Substitutions in a nanobody against an RNA polymerase alpha C-terminal domain

A helix-borne histidine, whose ring can both make hydrogen bonds and nestle against other side chains, is the most distinctive residue of this site. It belongs to the target, the RNA polymerase alpha subunit C-terminal domain-containing protein of Actinomadura litoris, and the binder is a nanobody. All structures and changes in binding described here are computed, and none is measured.

Target sequence: MATTRTLQPGDPIALLNLSPRAYNALMREGIRTIGDLAACDAFDLLDIRNFGTKSLDDVHTALIQHGLALKNGAGPA

Starting nanobody: QVQLQESGGGLVQAGGSLRLSCAVSGISISRAGLYWYRQAPGKQRELVAIIGSSGRTDYADSAKGRFTISRDNTKNTVYLQMDNLKPEDTAVYYCNASFDYVMYWGQGTQVTVSS

Here is the predicted structure of the unmutated complex.
């Protein structure tokens, strides 16, 4: 029984329908796939130019809608 | 089994303060990303504060200068100190712990700020 396709790590982040600000910032940093995004620490994302807590919230919301989350949440290594 | 339990909510007059607590069991918070969210009536949930494992913090613009997120790893507890509260801060506040591609949510605690 399949109602919708589960996103895979190789799928493009365009499928998350992020705001243009969040999407463009991620693409500029070379974060292009679901796997790339999910492997990021939240503070790695917050350090991106033009990517703040609102953009992080957009990412979290989109990931939750697909049953996904960031790997470690937050905190530098 | 992981559980997050918020406490410390309630009714407070504008200008007052509250301290929310989120006690976590089932995982150690030492390596988790810890978040406070809120959802006001008729509004979408919004991120309020984030604290990393190193203690680094960030805040939504609406919270900066008034709210302070902190953690006590020995008590496995995360806190939100809310000062100079405004009616616009009225919401259900949720804590979230994110670790190993999983998000854990509390049930929420109501904060009501009267004018």
């Amino acid at each position: 029984m399949a109602t919708t396709r589960t996103l895979q790590p190789g799928d493009p982040i365009a499928l998350l329908n992020l705001s243009p600000r969040a999407y463009n910032a991620l693409m500029r940093e070379g974060i292009r796939t679901i796997g790339d995004l999910a492997a990021c620490d939240a503070f790695d994302l917050l350090d991106i130019r033009n990517f703040g807590t609102k953009s992080l919230d957009d990412v979290h919301t989109a990931l939750i809608q697909h049953g996904l989350a960031l790997k470690n949440g937050a905190g530098p290594a | 089994q992981v559980q997050l339990q918020e406490s410390g909510g309630g009714l407070v007059q504008a200008g007052g303060s509250l301290r929310l607590s989120c006690a976590v069991s089932g995982i150690s918070i030492s390596r988790a990303g810890l978040y406070w969210y809120r959802q006001a009536p008729g509004k979408q949930r919004e991120l309020v504060a984030i604290i990393g494992s190193s203690g680094r913090t960030d805040y939504a613009d609406s919270a900066k200068g008034r709210f302070t997120i902190s953690r006590d790893n020995t008590k496995n507890t995360v806190y939100l100190q809310m000062d100079n509260l405004k009616p616009e801060d009225t919401a259900v506040y949720y804590c979230n712990a994110s670790f190993d591609y999983v998000m854990y949510w509390g049930q929420g605690t109501q904060v009501t700020v009267s004018s």

Numbering is sequential along each chain, rather than following an antibody scheme. Target residues are marked as such, and all others belong to the binder.

In the starting model, Tyr35 and Tyr37 hydrogen-bond to that histidine, target His60. Nearby, CDR2 covers target Phe43, while CDR1 and CDR3 meet the loop around target Asn72. Each candidate is made from the best design so far and compared with it.

1. How would you summarise the binding consequence of Gly33→Asn in CDR1? Prediction: greatly enhanced binding. Glycine offers just a backbone hydrogen bond to target Asn72. Asparagine rests against that residue and hydrogen-bonds to both it and target Asp41. A short amide can donate and accept hydrogen bonds, which probably suits it to bridging these polar neighbours. Asn33 is carried forward.

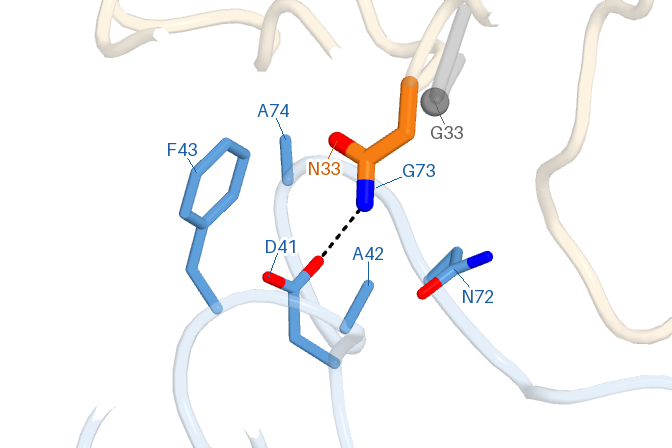
Gly33→Asn near target Asp41 and Asn72, with the old side chain in gray, the new one in orange and target residues in blue. Throughout, dashed lines are the polar contacts of just the one model drawn; a bond that most other predictions lack is treated as absent in the text.

2. Is Gly52→Pro in CDR2 deleterious, advantageous or neutral for binding? Prediction: strongly deleterious. Glycine only grazes target Phe43, and with proline the model finds no reliable way to dock the binder. There are thus no new contacts to interpret, but proline's rigid ring may exclude a backbone shape that glycine allows. Gly52 stays.

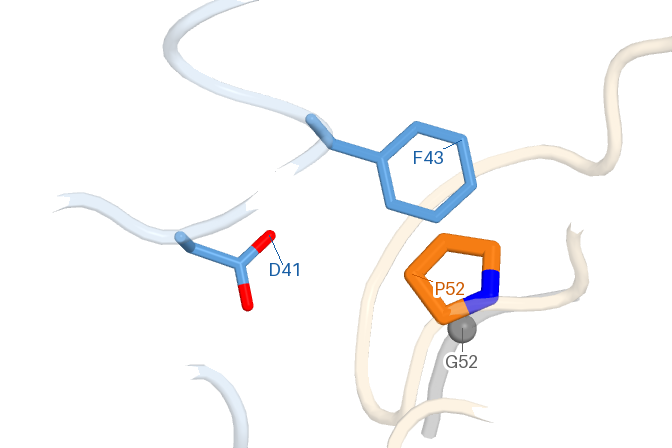
Gly52→Pro laid onto the earlier design's pose, near target Asp41 and Phe43.

3. What is the likely effect of Asp100→Glu with Tyr101→Arg in CDR3? Prediction: a loss in binding. Tyr101 lies against target Ala38, Leu70 and Lys71. Arginine hydrogen-bonds to the backbone of target Ala38 but keeps close packing only with target Lys71, and the backbone bonds of both positions move to target Asn72. Tyr35 and Ser98 lose their bonds to that asparagine. Losing the ring may be the cost, though the two substitutions cannot be separated. Neither is kept.

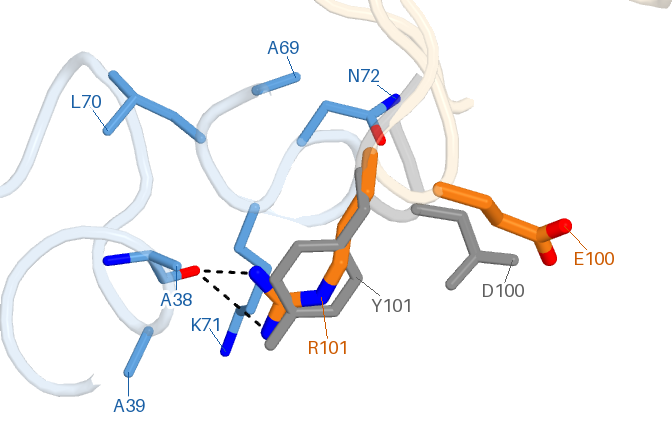
Asp100→Glu and Tyr101→Arg beside target Ala38, Leu70, Lys71 and Asn72.

4. Does Tyr59→Lys in CDR2 leave binding increased, decreased or unchanged? Prediction: essentially unchanged. Both residues merely brush target Thr53, so neither ring nor charge seems to have much to engage. Leu47 loses its contact with that threonine at no evident cost. Tyr59 stays.

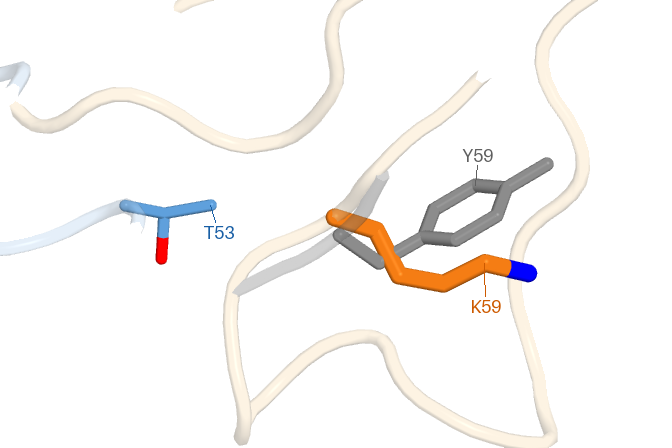
Tyr59→Lys beside target Thr53.

5. Is the candidate with Asp58→Tyr in CDR2 and Val102→Ile in CDR3 the better binder? Prediction: no, it is worse. Tyrosine keeps the aspartate's contact with target Thr53 and adds target Leu46, while Leu47 stops resting against target Asp57. Position 102 skims target Ala69 and Leu70 either way. These contacts do not clearly explain the loss or show which substitution causes it. Both are dropped.

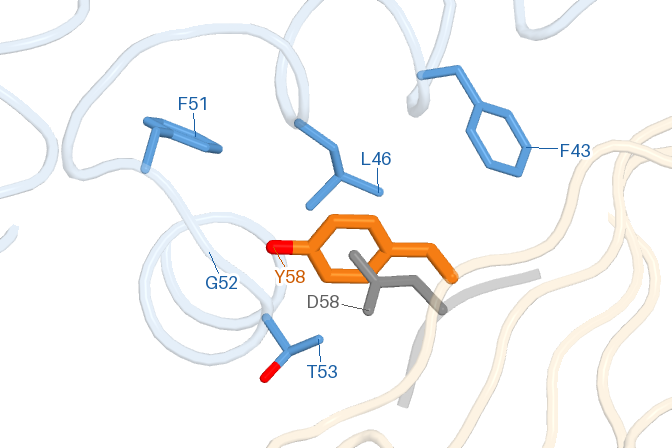
Asp58→Tyr near target Phe43, Leu46 and Thr53.

6. How would you rate Ser98→Gly with Met103→Ser in CDR3? Prediction: highly beneficial, most likely. Glycine gives up the serine's hydrogen bond to target Asn72. Where Met103 lies against target His60, Ile64 and Ala69, Ser103 meets target Ala74 and Gly75, bonding to the latter's backbone. Asn33 and Tyr35 switch their bonds from the side chain of target Asn72 to its backbone, and Tyr35 settles against target Gly73. Smaller residues may let this target loop fit more closely, although the credit cannot be divided here. Both join Asn33 in the best design so far.

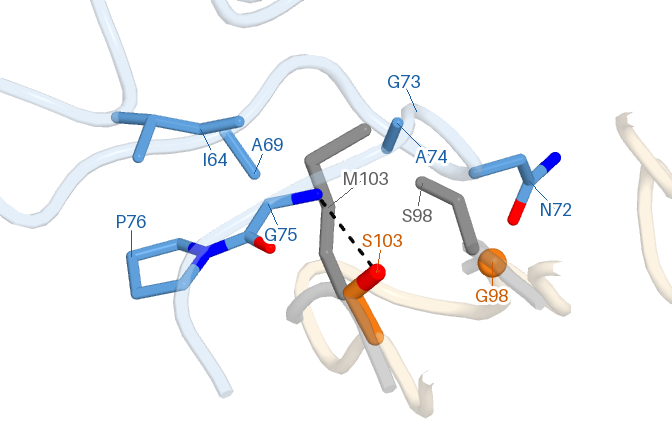
Ser98→Gly and Met103→Ser beside target Ile64, Ala69 and the loop from Asn72 to Pro76.

7. What is the binding consequence of Arg56→Trp in CDR2? Prediction: greatly reduced binding. Arginine lies along target Phe43 and forms a salt bridge with target Asp47. Tryptophan keeps the contact with the ring but has no charge for the aspartate, which probably explains much of the loss. Elsewhere, Asn33 loses its bond to the backbone of target Asn72. Arg56 stays.

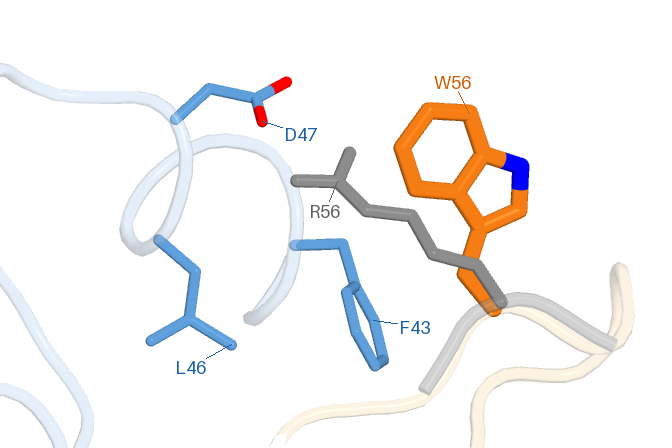
Arg56→Trp beside target Phe43, Leu46 and Asp47.

8. Is Gly52→Tyr in CDR2 deleterious, advantageous or neutral for binding? Prediction: strongly deleterious. Whereas glycine hardly meets the target, tyrosine touches target Ala42, Phe43 and His60 and hydrogen-bonds to the histidine. It does so, however, with the binder in a different pose. Together with the proline result, this suggests that the original arrangement needs glycine's small size or flexibility. Gly52 stays.

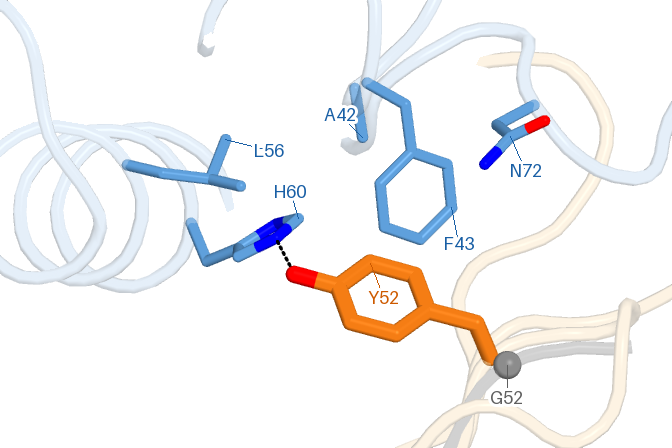
Gly52→Tyr near target Ala42, Phe43 and His60, with the old binder laid onto the new pose.

9. What is the likely effect of Tyr59→Thr in CDR2? Prediction: no real change. In the best design so far, the backbone of Tyr59 hydrogen-bonds to target Thr53. With threonine this fades to a light touch, and Asp58 loses contact with target Leu46. As with lysine, the side chain seems to matter little. Tyr59 stays.

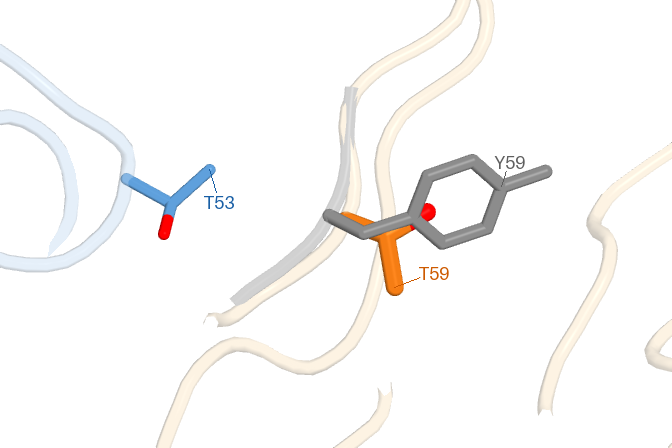
Tyr59→Thr beside target Thr53.

10. Do Asp100→Gln and Tyr101→Leu in CDR3 leave binding increased, decreased or unchanged? Prediction: sharply decreased. Position 100 loses its backbone bond to target Asn72. Leucine gives up the tyrosine's hydrogen bond to the backbone of target Ala38 and its packing with target Ala38, Leu70 and Lys71. Both new residues only skirt the target near its Ala69, and the pose shifts. CDR3 seems to lose an anchor, though either substitution could be responsible. Neither is kept.

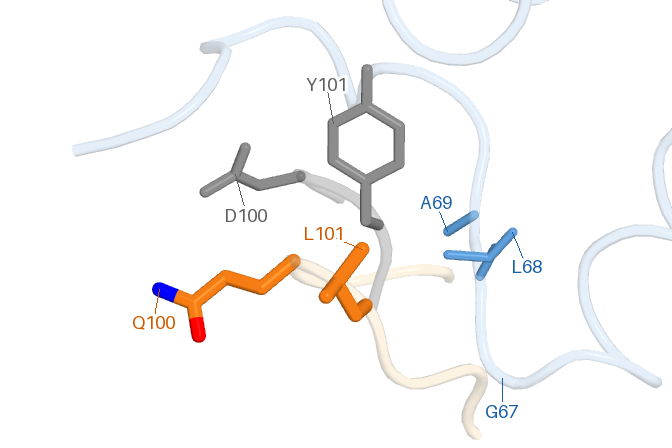
Asp100→Gln and Tyr101→Leu near target Gly67, Leu68 and Ala69, with the old binder laid onto the new pose.

11. Is the Gly98→Ser candidate, changed in CDR3, the better binder? Prediction: no, it is far worse. Glycine scarcely contacts target Asn72, whereas serine presses against it and hydrogen-bonds to it. Asn33 and Tyr35 return from that residue's backbone to its side chain, and Tyr35 leaves target Gly73. This reversal isolates Gly98 as important alongside Ser103, probably because it leaves room for the target loop. Gly98 stays.

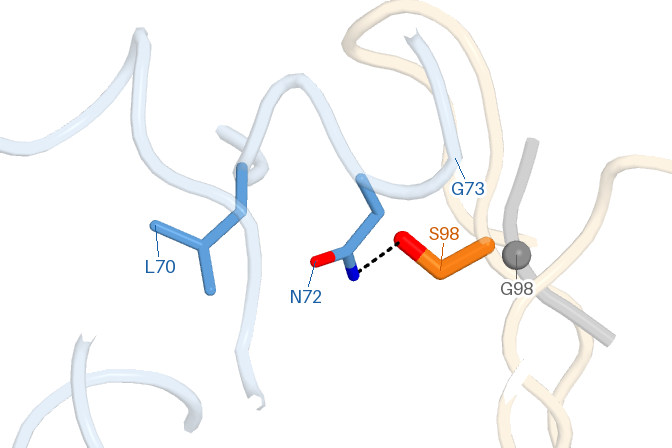
Gly98→Ser beside target Leu70, Asn72 and Gly73.

12. How would you rate Tyr101→Leu with Ser103→Gln in CDR3? Prediction: very harmful, most likely. Leucine again abandons the tyrosine's contacts with target Ala38, Leu70 and Lys71. Glutamine trades the serine's hold on target Ala74 and Gly75 for contact with target Ile64 and a bond to the backbone of target Leu68. The pose shifts, and the new contacts apparently fail to compensate, though each substitution's share is unknown. Both are dropped.

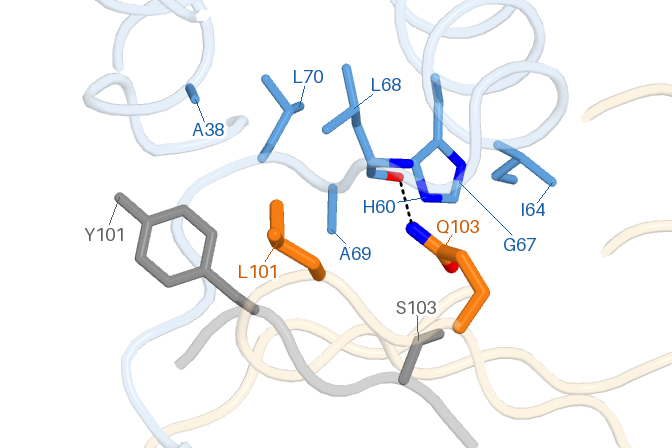
Tyr101→Leu and Ser103→Gln among target Ala38, Ile64, Leu68 and Leu70.

13. What is the binding consequence of Tyr101→Leu alone in CDR3? Prediction: greatly reduced binding. The tyrosine's packing and its bond to the backbone of target Ala38 give way to a glancing contact with target Gly67, and the pose shifts. Leucine is therefore enough for a large predicted loss, so candidates 10 and 12 say little about their other substitutions. Since the arginine candidate also fares worse, a ring with a polar tip seems best suited here. Tyr101 stays.

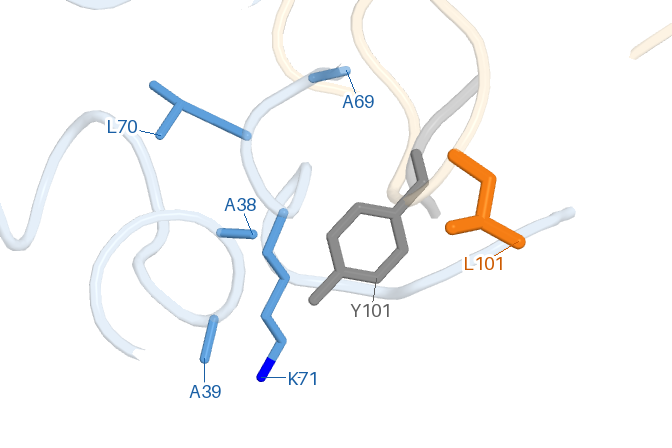
Tyr101→Leu near target Ala38, Leu70 and Lys71.

14. Is Thr57→Phe in CDR2 deleterious, advantageous or neutral for binding? Prediction: neutral. Both residues sit at the fringe of target Phe43, so the added ring apparently finds no useful stacking. Asp58 loses contact with target Leu46 without a clear penalty. Thr57 stays.

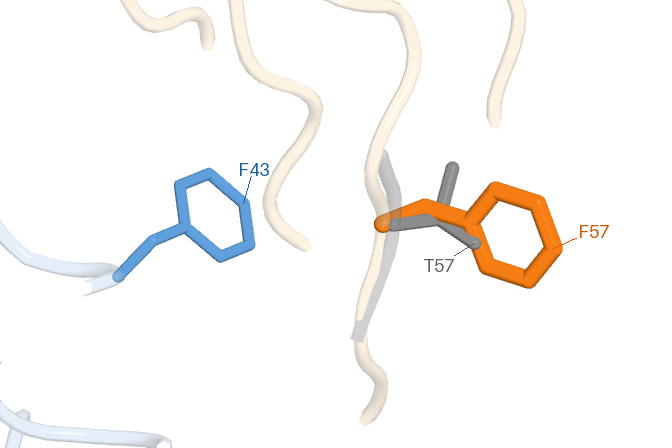
Thr57→Phe near target Phe43.

15. What is the likely effect of Tyr35→His in CDR1? Prediction: little or no change. Tyrosine lies against target His60 and Gly73 and bonds to the backbone of target Asn72. Histidine keeps target Gly73 and adds target Ala74, which may make up for the rest. Asn33 also loses its bond to the backbone of target Asn72, so losing these bonds is unlikely by itself to explain the earlier drops. Tyr35 stays.

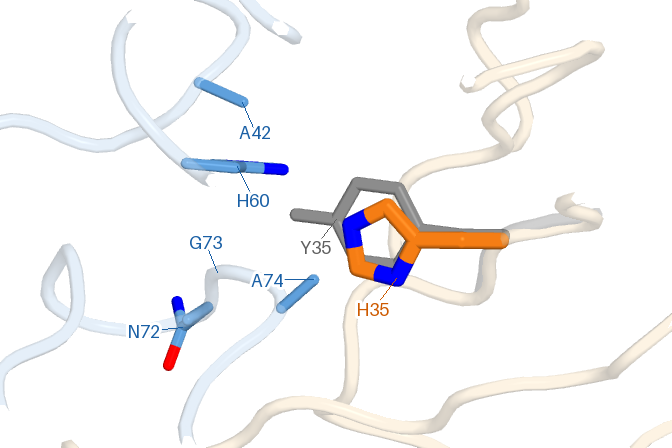
Tyr35→His among target His60, Asn72, Gly73 and Ala74.

16. Do Tyr59→Trp in CDR2 and Gly98→Asp in CDR3 leave binding increased, decreased or unchanged? Prediction: sharply decreased. Tryptophan preserves the backbone bond to target Thr53. Aspartate fills the space left by glycine, touching and hydrogen-bonding to target His60 and Asn72, but the pose shifts and Tyr35 leaves target Gly73. Earlier results at both positions make aspartate the likelier cause, though it is not tested alone. Neither is kept.

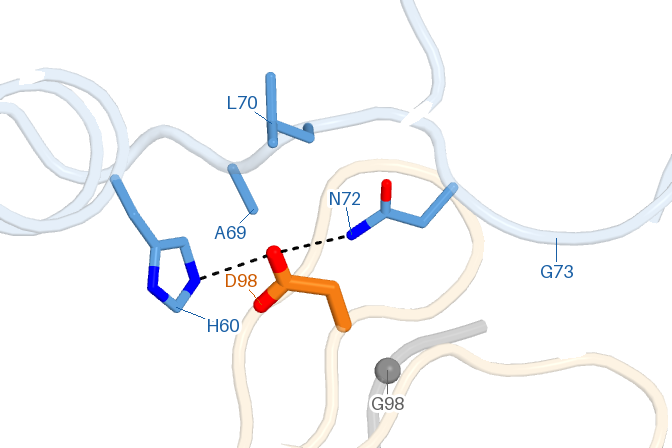
Gly98→Asp beside target His60, Asn72 and Gly73.

17. Is the Gly98→Ala candidate, changed in CDR3, the better binder? Prediction: no, it is much worse. Alanine's methyl group presses against target Asn72, which glycine hardly reaches. The pose shifts, and Tyr35 again loses target Gly73. With serine, aspartate and alanine candidates all faring poorly, the likely problem is having any side chain here. Gly98 stays.

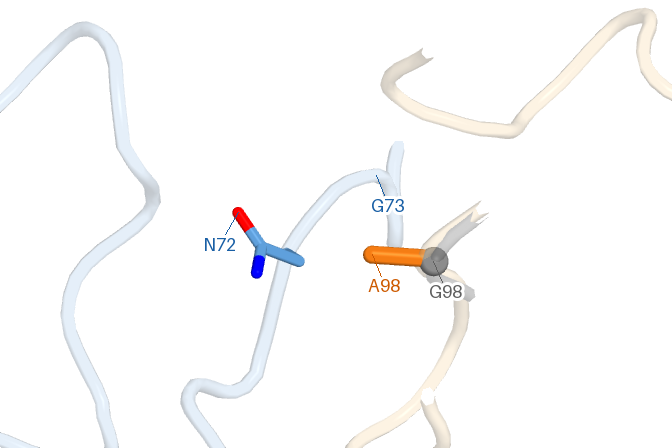
Gly98→Ala beside target Asn72 and Gly73.

18. How would you rate Phe99→Leu in CDR3? Prediction: neutral, most likely. Both residues make only slight contact with target Asn72, suggesting that the ring adds little. Asp100 gains a backbone-to-backbone bond with that asparagine, while Tyr101 loses its packing against target Ala38. Phe99 stays.

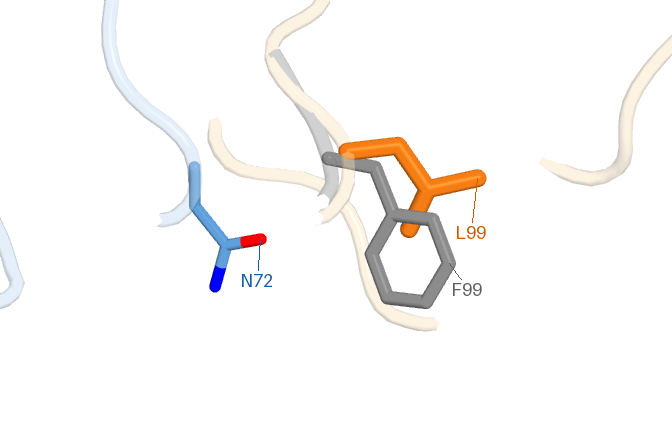
Phe99→Leu near target Asn72.

The best design overall is candidate 6, carrying Gly33→Asn, Ser98→Gly and Met103→Ser. It is predicted to bind far better than the starting nanobody, and its interface is modelled with confidence.

Final nanobody: QVQLQESGGGLVQAGGSLRLSCAVSGISISRANLYWYRQAPGKQRELVAIIGSSGRTDYADSAKGRFTISRDNTKNTVYLQMDNLKPEDTAVYYCNAGFDYVSYWGQGTQVTVSS

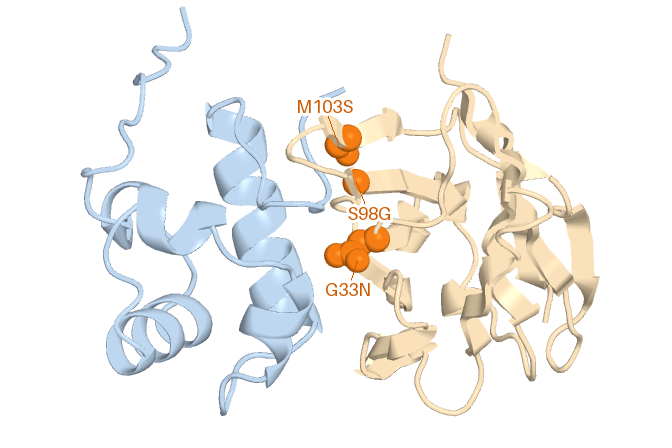
The final complex, with the target in pale blue, the binder in pale orange and the side chains that differ from the start as orange spheres.

The predictions favor a binder that makes room for the target loop from Asn72 to Gly75 and anchors itself on either side. That means a short amide at 33 to bridge target Asp41 and Asn72, glycine at 98, and tyrosine at 101 beside target Ala38, Leu70 and Lys71. Serine at 103 fits against target Ala74 and Gly75, though its own contribution is not isolated. Near target Phe43, the predictions favor glycine at 52 and arginine at 56, whose charge pairs with target Asp47.

Position 35 accepts tyrosine or histidine, and the peripheral positions 57, 59 and 99 tolerate the single substitutions tried without gaining from them. The predictions argue against side chains at 52 or 98, leucine at 101, and trading the charge at 56 for aromatic bulk. On this target, extra contacts are no predicted advantage when they come with a displaced pose.